Student: The target is ferredoxin: MTHVITSLCLRDSGCVEVCPVDCIVPGVPQGEHPWYYIDPDTCIDCGACVPACPYNAIFPADDVPAAYTAKGGEYISRVGLTGHYEGTNDHGVQVVLETVKQLEAGEVVDLTPDTEANAAFFQSGPGYKANDTDEAKAARGG

The starting design is a 75-residue minibinder: QNVRREARRLRRLLRRLLRRRRGRARYDALMDFLRERREFIREEMYNPESDDDREAMREFMREIKRIRRDVRRDQ

Co-folded model of the target and the binder:
Amino acid sequence: MTHVITSLCLRDSGCVEVCPVDCIVPGVPQGEHPWYYIDPDTCIDCGACVPACPYNAIFPADDVPAAYTAKGGEYISRVGLTGHYEGTNDHGVQVVLETVKQLEAGEVVDLTPDTEANAAFFQSGPGYKANDTDEAKAARGG
Amino acid sequence: QNVRREARRLRRLLRRLLRRRRGRARYDALMDFLRERREFIREEMYNPESDDDREAMREFMREIKRIRRDVRRDQ
């Protein structure tokens, strides 16, 4: 079993810093792959990434909430959304996202569709080659 | 406190294991070492009993990352 990153991810990079097997990759281009992604074939299911995420975006694959109830003010990030988020990642680098929605208190979101995006990023998307891009290097702080 | 002691023990064991190996064999040994200890890592990262235990595990994970970087450079 693995862990997965969901649409609650706002590109903090804290998870990358603690992954002992280096299986977490920033999505690039950001407009098509707005989160970070965990390779399920390399992940050892250790969970070190969970407490490292300030957005609580990471779950064991078998524990992803089908009914995530928002506390109010957090964002989801998905292709096709049209909101705006600005923040600072774990390295002090500015993050700007244009494919987000800010959630209202009590709003319920099904996060389970996000699970497949992790595997798909490596199977049919950029995968580990994303780490060779200037965009991913900047997101990771080098 | 037992977490900090155990983390130090594991780091020493890992360094000993890797000293004897090079290239792909070193990478494979690192991955096997981590797989065998995934339950310890999960429990102590999810449910640290104290702030000291939490910090001890974060230090451990940072050291693992440094070792992995050295393994990659050696290839």
């Amino acid at each position: 079993m693995t862990h997965v990153i969901t649409s609650l991810c706002l590109r903090d990079s804290g998870c990358v810093e603690v992954c002992p097997v280096d299986c977490i990759v920033p999505g690039v281009p950001q407009g098509e792959h707005p989160w970070y992604y965990i390779d399920p074939d390399t992940c050892i299911d250790c969970g070190a990434c969970v407490p490292a995420c300030p957005y609580n975006a990471i779950f064991p694959a078998d524990d992803v909430p089908a009914a995530y109830t928002a506390k109010g003010g957090e964002y989801i990030s998905r292709v096709g959304l049209t909101g705006h988020y600005e923040g600072t990642n774990d390295h002090g680098v500015q993050v700007v996202l244009e494919t987000v929605k800010q959630l209202e208190a009590g709003e319920v979101v099904d996060l389970t569709p996000d699970t497949e995006a992790n595997a798909a990023f490596f199977q049919s998307g950029p995968g580990y080659k994303a780490n060779d891009t200037d965009e991913a290097k900047a997101a990771r702080g080098g | 406190q037992n977490v900090r002691r155990e983390a130090r023990r594991l780091r020493r064991l890992l360094r000993r294991l890797l000293r004897r190996r090079r290239g792909r064999a070193r990478y494979d040994a690192l991955m096997d070492f981590l797989r065998e200890r995934r339950e310890f890592i999960r429990e102590e990262m999810y449910n640290p009993e104290s702030d000291d235990d939490r910090e001890a595990m974060r230090e451990f994970m940072r050291e693992i990352k440094r070792i992995r970087r050295d393994v990659r450079r050696d290839q």

Where do they meet?

Tutor: Binder helix 2 lies along target Ile44 to Pro51, with its Arg42 forming a salt bridge to target Asp45. Binder Met31, Leu34, Met61 and Ile64 cover target Pro20 and Val21, while binder Arg68 pairs with target Asp22. All structures and outcomes here are computed, not measured.

Student: Is it correct to say that p.Arg38Tyr + p.Lys65Ser outperforms the starting design?

Tutor: No, it is predicted to underperform. Binder Arg38 originally rests against target Cys46, and binder Lys65 hydrogen-bonds to the target's Val16 backbone. Serine may be too short to reach, but the variant cannot be placed reliably, and neither change is isolated.

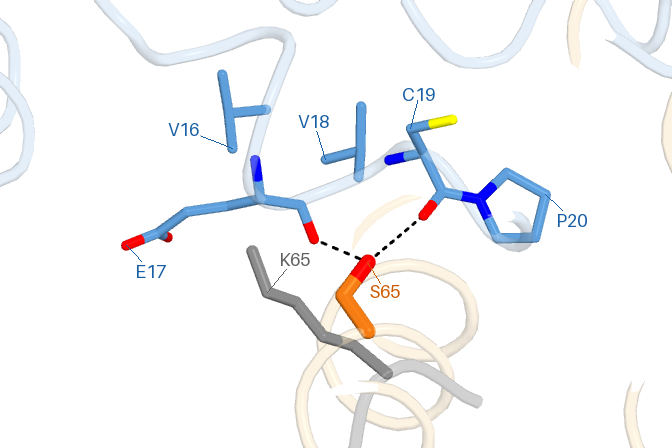
The p.Lys65Ser change near target Val16 to Pro20, with the old side chain gray, the new orange and target residues blue. Here and below, any dashes link polar atoms that lie close in one sampled model; a bond that most other predictions lack is treated as absent in the text.

Student: Would p.Arg42Ala outcompete the parent, our best design so far?

Tutor: No, it is expected to lose. Arginine bonds to both the side chain and backbone of target Asp45 and touches target Cys46. Alanine lacks that charge and reach, perhaps explaining why no dependable binding position emerges.

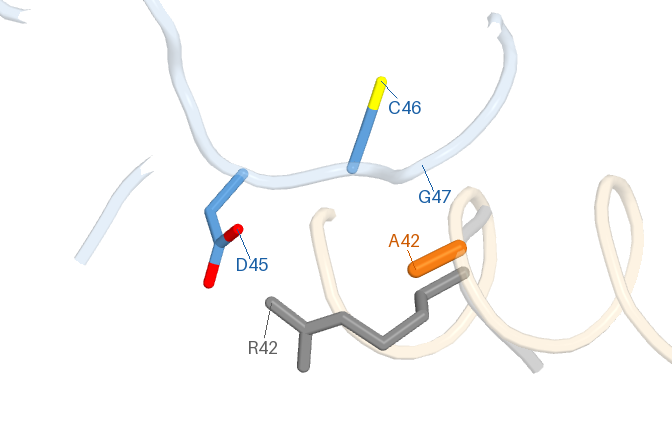
The p.Arg42Ala change, overlaid on the parent's pose beside target Asp45, Cys46 and Gly47.

Student: Is p.Met61Tyr likely to gain or lose affinity?

Tutor: A loss is predicted. Methionine in helix 3 fits against target Pro20. A stiff, wider ring may fit less easily, though tyrosine's placement is uncertain.

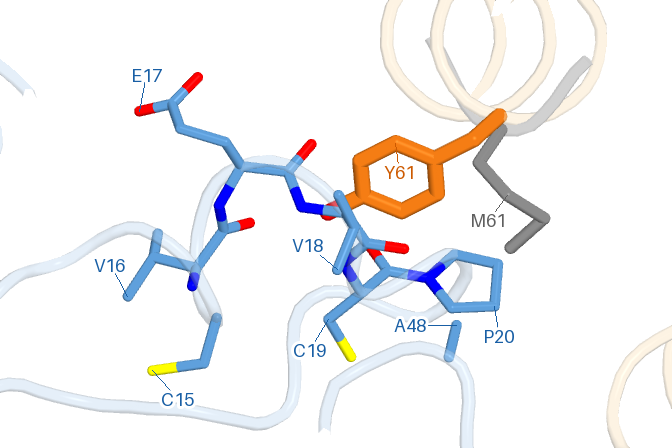
The p.Met61Tyr change, overlaid on the parent's pose near target Val18, Pro20 and Ala48.

Student: Does p.Arg42Met outperform the parent?

Tutor: It is predicted to underperform, with no trustworthy arrangement on the target. Methionine keeps much of arginine's length but cannot form a salt bridge with target Asp45, suggesting that length alone is insufficient.

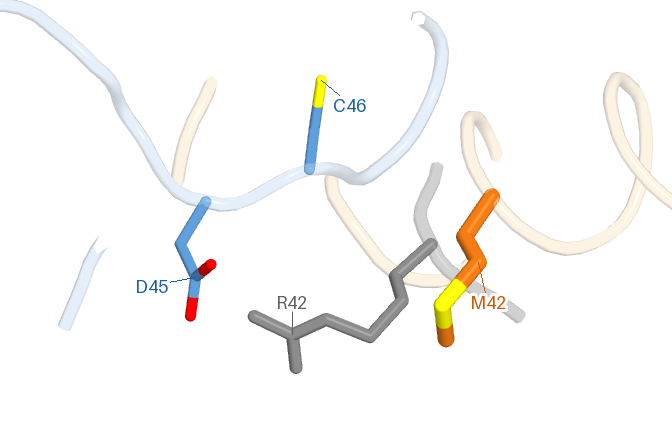
The p.Arg42Met change beside target Asp45 and Cys46.

Student: Would p.Leu34Asn outcompete the parent?

Tutor: No, the prediction has it losing. Leucine gives target Pro20 a nonpolar partner. Asparagine's contacts are unresolved, but its amide is probably costly to bury there.

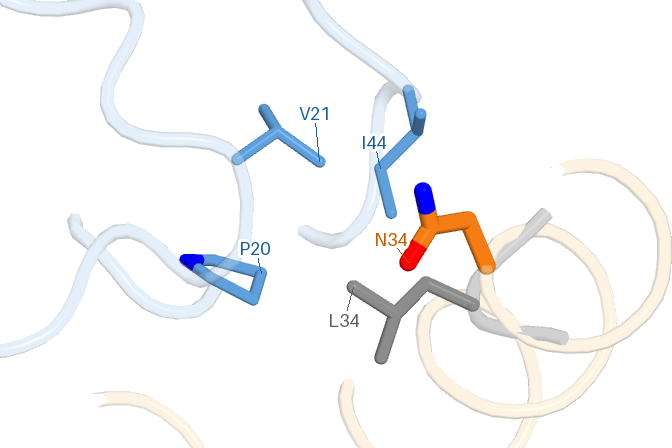
The p.Leu34Asn change, overlaid on the parent's pose near target Pro20, Val21 and Ile44.

Student: Assess whether p.Lys65Phe gains or loses affinity.

Tutor: It is expected to lose affinity, and its position is uncertain. Phenylalanine's ring cannot donate lysine's hydrogen bond to the target's Val16 backbone, a plausible reason that also fits the earlier serine.

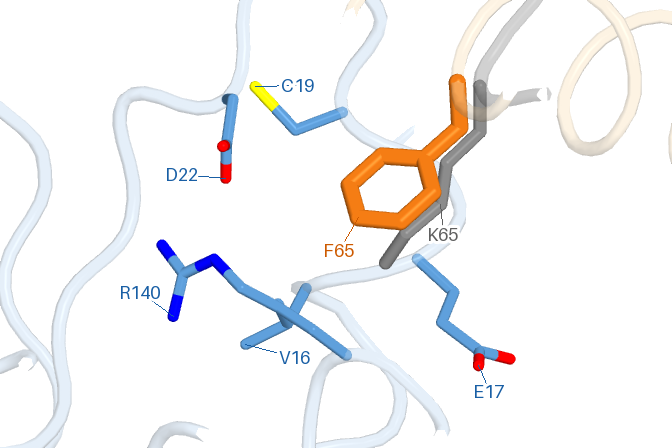
The p.Lys65Phe change near target Val16, Glu17 and Asp22.

Student: Is it fair to say p.Arg11Ile outperforms the parent?

Tutor: Yes, it is predicted to, and it becomes the parent. Neither residue at this helix 1 position steadily touches the target. Elsewhere, binder Met45 gains contact with target Val18, and binder Arg42 loses its backbone hydrogen bond to target Cys46. The benefit seems indirect, and the contacts leave its cause open.

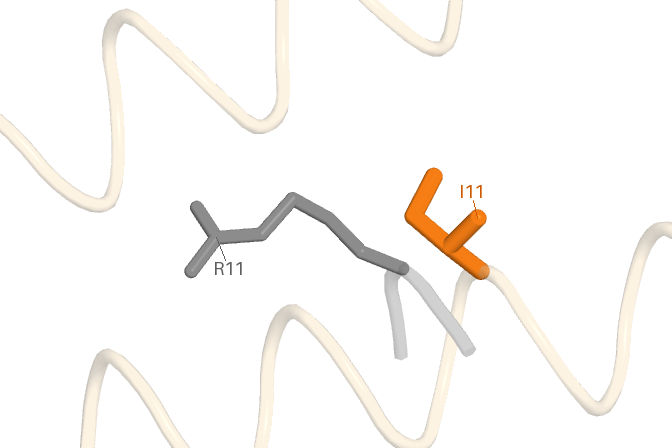
The p.Arg11Ile change, with no target residue close enough to draw.

Student: Would p.Arg38His + p.Met61Pro outcompete this new parent?

Tutor: No, it is expected to lose, and no convincing complex emerges. The changes replace partners of target Cys46 and Pro20, respectively. Proline may also distort helix 3, but this round cannot separate the two effects.

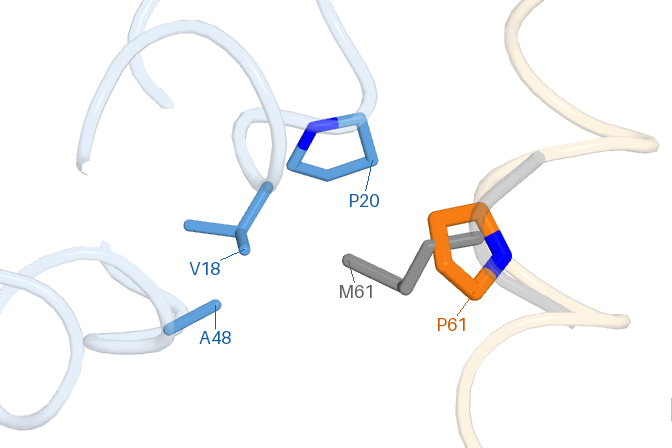
The p.Met61Pro change, overlaid on the parent's pose near target Val18, Pro20 and Ala48.

Student: Should p.Arg35Glu + p.Arg42Glu gain or lose affinity?

Tutor: A large loss is predicted. In the parent, Arg35 leans on target Ile44 and Arg42 hydrogen-bonds to the target's Asp45 backbone. Two new negative charges could repel that aspartate, though their placement is unclear.

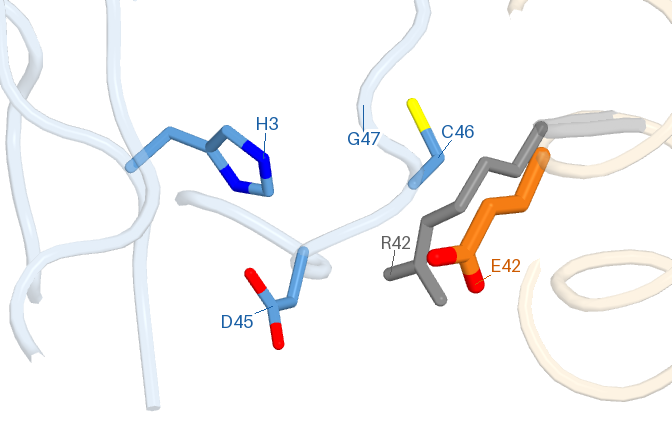
The p.Arg42Glu change near target His3, Asp45, Cys46 and Gly47.

Student: Does p.Leu34Glu outperform the parent?

Tutor: No, it is predicted to fall far behind, without a reliable binding position. Leucine now only grazes target Pro20, Val21 and Ile44. Even so, both polar replacements fare worse, suggesting that these surroundings favor a nonpolar side chain.

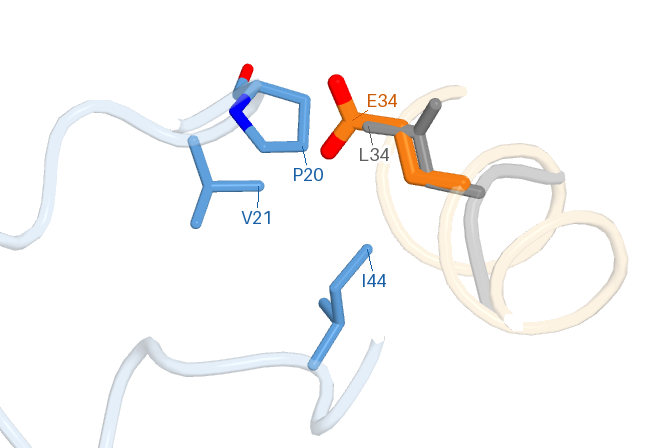
The p.Leu34Glu change, overlaid on the parent's pose near target Pro20, Val21 and Ile44.

Student: Would p.Arg35Ile + p.Arg68His outcompete the parent?

Tutor: Yes, it is expected to win, and both changes carry forward. Binder Ile35 keeps the contact with target Ile44, now matching two nonpolar side chains. Binder His68 still touches target Val21, though without arginine's bond to its backbone, and hydrogen-bonds to target Asp22 in place of the salt bridge. Binder Arg38 also gains a hydrogen bond to the target's Ile44 backbone. A snugger fit may explain the gain, but neither change earns credit alone.

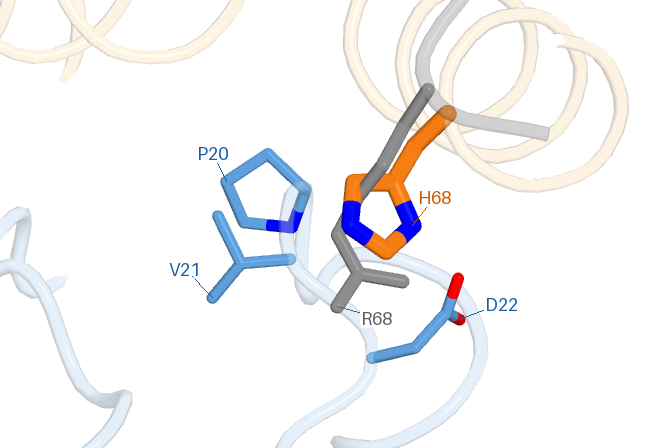
The p.Arg68His change beside target Pro20, Val21 and Asp22.

Student: Is p.Arg42Tyr likely to gain or lose affinity?

Tutor: Computed affinity falls. Tyrosine settles against target Gly47, which apparently does not make up for arginine's hydrogen bond to the target's Asp45 backbone.

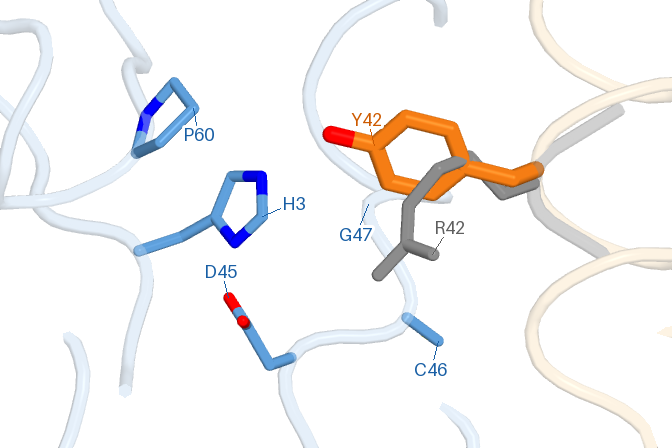
The p.Arg42Tyr change near target Asp45, Cys46 and Gly47.

Student: Is it correct that p.Arg42Pro + p.Lys65Arg outperforms the parent?

Tutor: No, it is predicted to do far worse and cannot be positioned with confidence. Proline removes the side chain that bonds to target Asp45 and may kink helix 2. Binder Lys65 now engages target Val16, Glu17 and Asp22; arginine keeps its charge, but its separate effect is unknown.

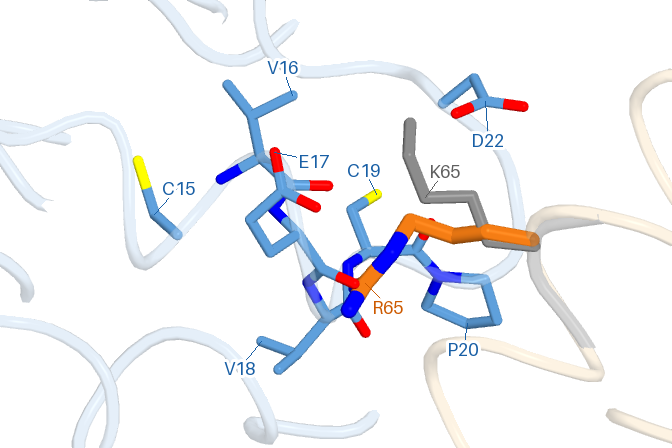
The p.Lys65Arg change, overlaid on the parent's pose near target Val16, Glu17 and Asp22.

Student: Would p.Arg42Met, made on the current parent, outcompete it?

Tutor: No, it is again expected to lose. Methionine merely brushes target Asp45 and Cys46, and the hydrogen bond to the backbone disappears. This again points to arginine's polar tip.

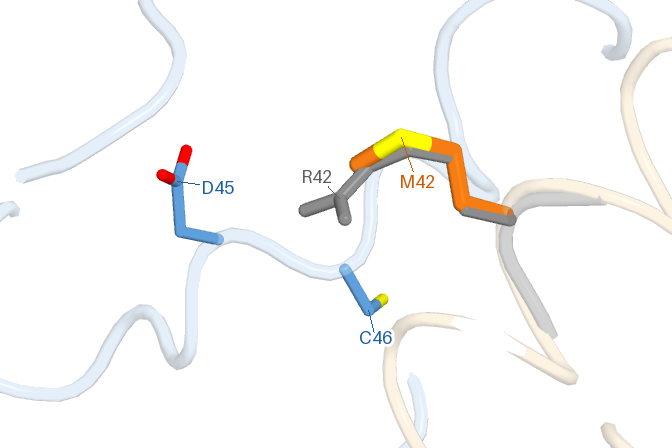
The p.Arg42Met change beside target Asp45 and Cys46.

Student: Assess whether p.Ile35Phe + p.Arg72Glu gains or loses affinity.

Tutor: Likely neither: predicted affinity holds, and the parent stays. Phenylalanine contacts target Ile44 as isoleucine does, while binder position 72 gives up only a faint touch on target Asp22. Other shifts may cancel: binder Arg42 gains a hydrogen bond to the target's Cys46 backbone as binder Arg38 loses its bond to target Ile44.

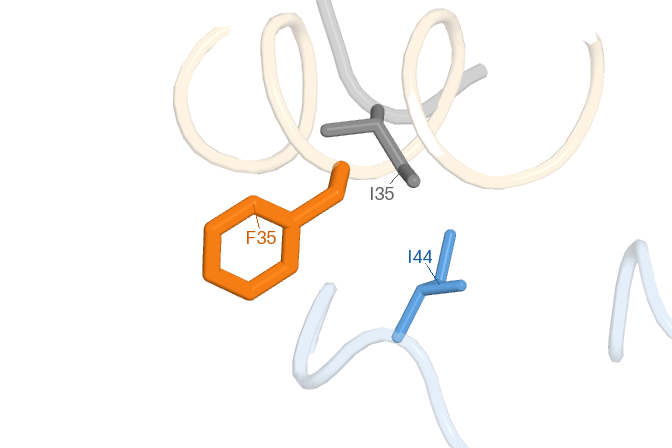
The p.Ile35Phe change beside target Ile44.

Student: Does p.Arg21Tyr outperform the parent?

Tutor: No, it underperforms in the prediction. Neither side chain in this binder loop makes lasting contact with the target, so the contacts do not explain the result.

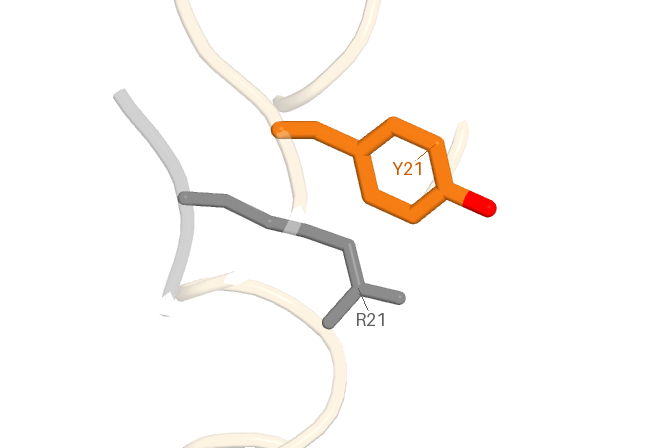
The p.Arg21Tyr change, with no target residue close enough to draw.

Student: Would p.Ile41Leu + p.Arg69Asp outcompete the parent?

Tutor: No, it is expected to lose heavily. Leucine keeps isoleucine's contact with target Cys46, but binder position 69 trades a salt bridge with target Asp22 for a like charge beside it. Binder Arg38 also loses its bond to target Ile44, although binder Arg42 and Tyr46 gain contacts. Repulsion is a plausible cause, but the changes are not tested separately.

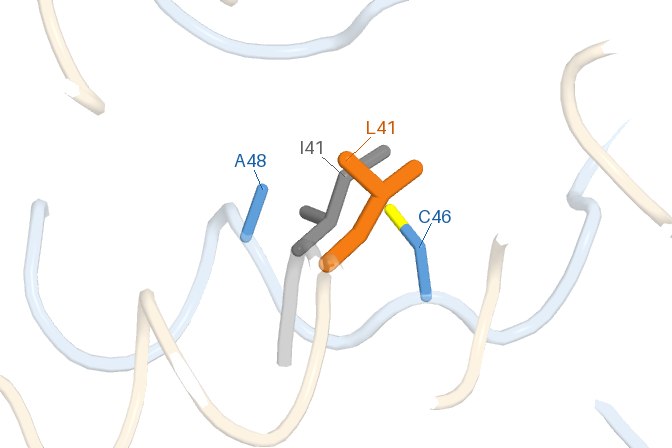
The p.Ile41Leu change beside target Cys46 and Ala48.

Student: Which design is best overall?

Tutor: The one carrying p.Arg11Ile + p.Arg35Ile + p.Arg68His. It is predicted to bind far better than the start, with moderate confidence in its interface: QNVRREARRLIRLLRRLLRRRRGRARYDALMDFLIERREFIREEMYNPESDDDREAMREFMREIKRIHRDVRRDQ

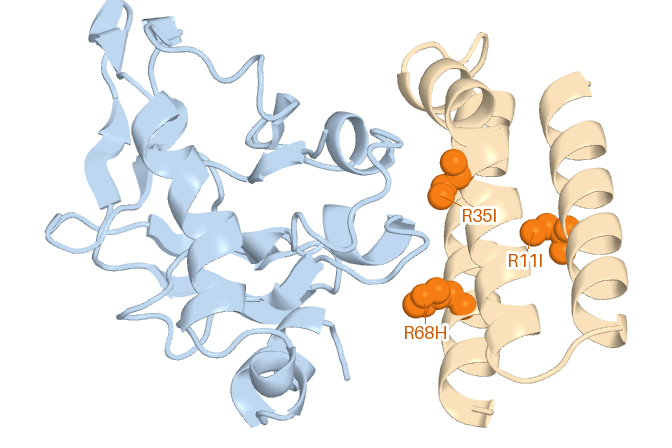
The final complex, with the target pale blue, the binder pale orange and side chains that differ from the start as orange spheres.

Student: What does this target want from a binder?

Tutor: The predictions favor nonpolar side chains over target Pro20, Val21 and Ile44, supplied by binder Met31, Leu34, Ile35, Met61 and Ile64. Binder Ile41, Met45 and Tyr46 extend that cover along target Cys46 to Pro51.

They also favor hydrogen-bond donors that reach the target's backbone: binder Arg42 most clearly, along with Lys65 and, less certainly, Arg38. Target Asp22 is met by positive or hydrogen-bonding partners at binder positions 65, 68 and 69. Away from the interface, isoleucine is preferred to arginine at binder position 11.

In the binder, the predictions disfavor replacing Arg42, making position 34 polar, or putting aromatic rings at 61 or 65. Paired changes also caution against prolines in the contacting helices and acidic side chains facing target Asp22 or Asp45.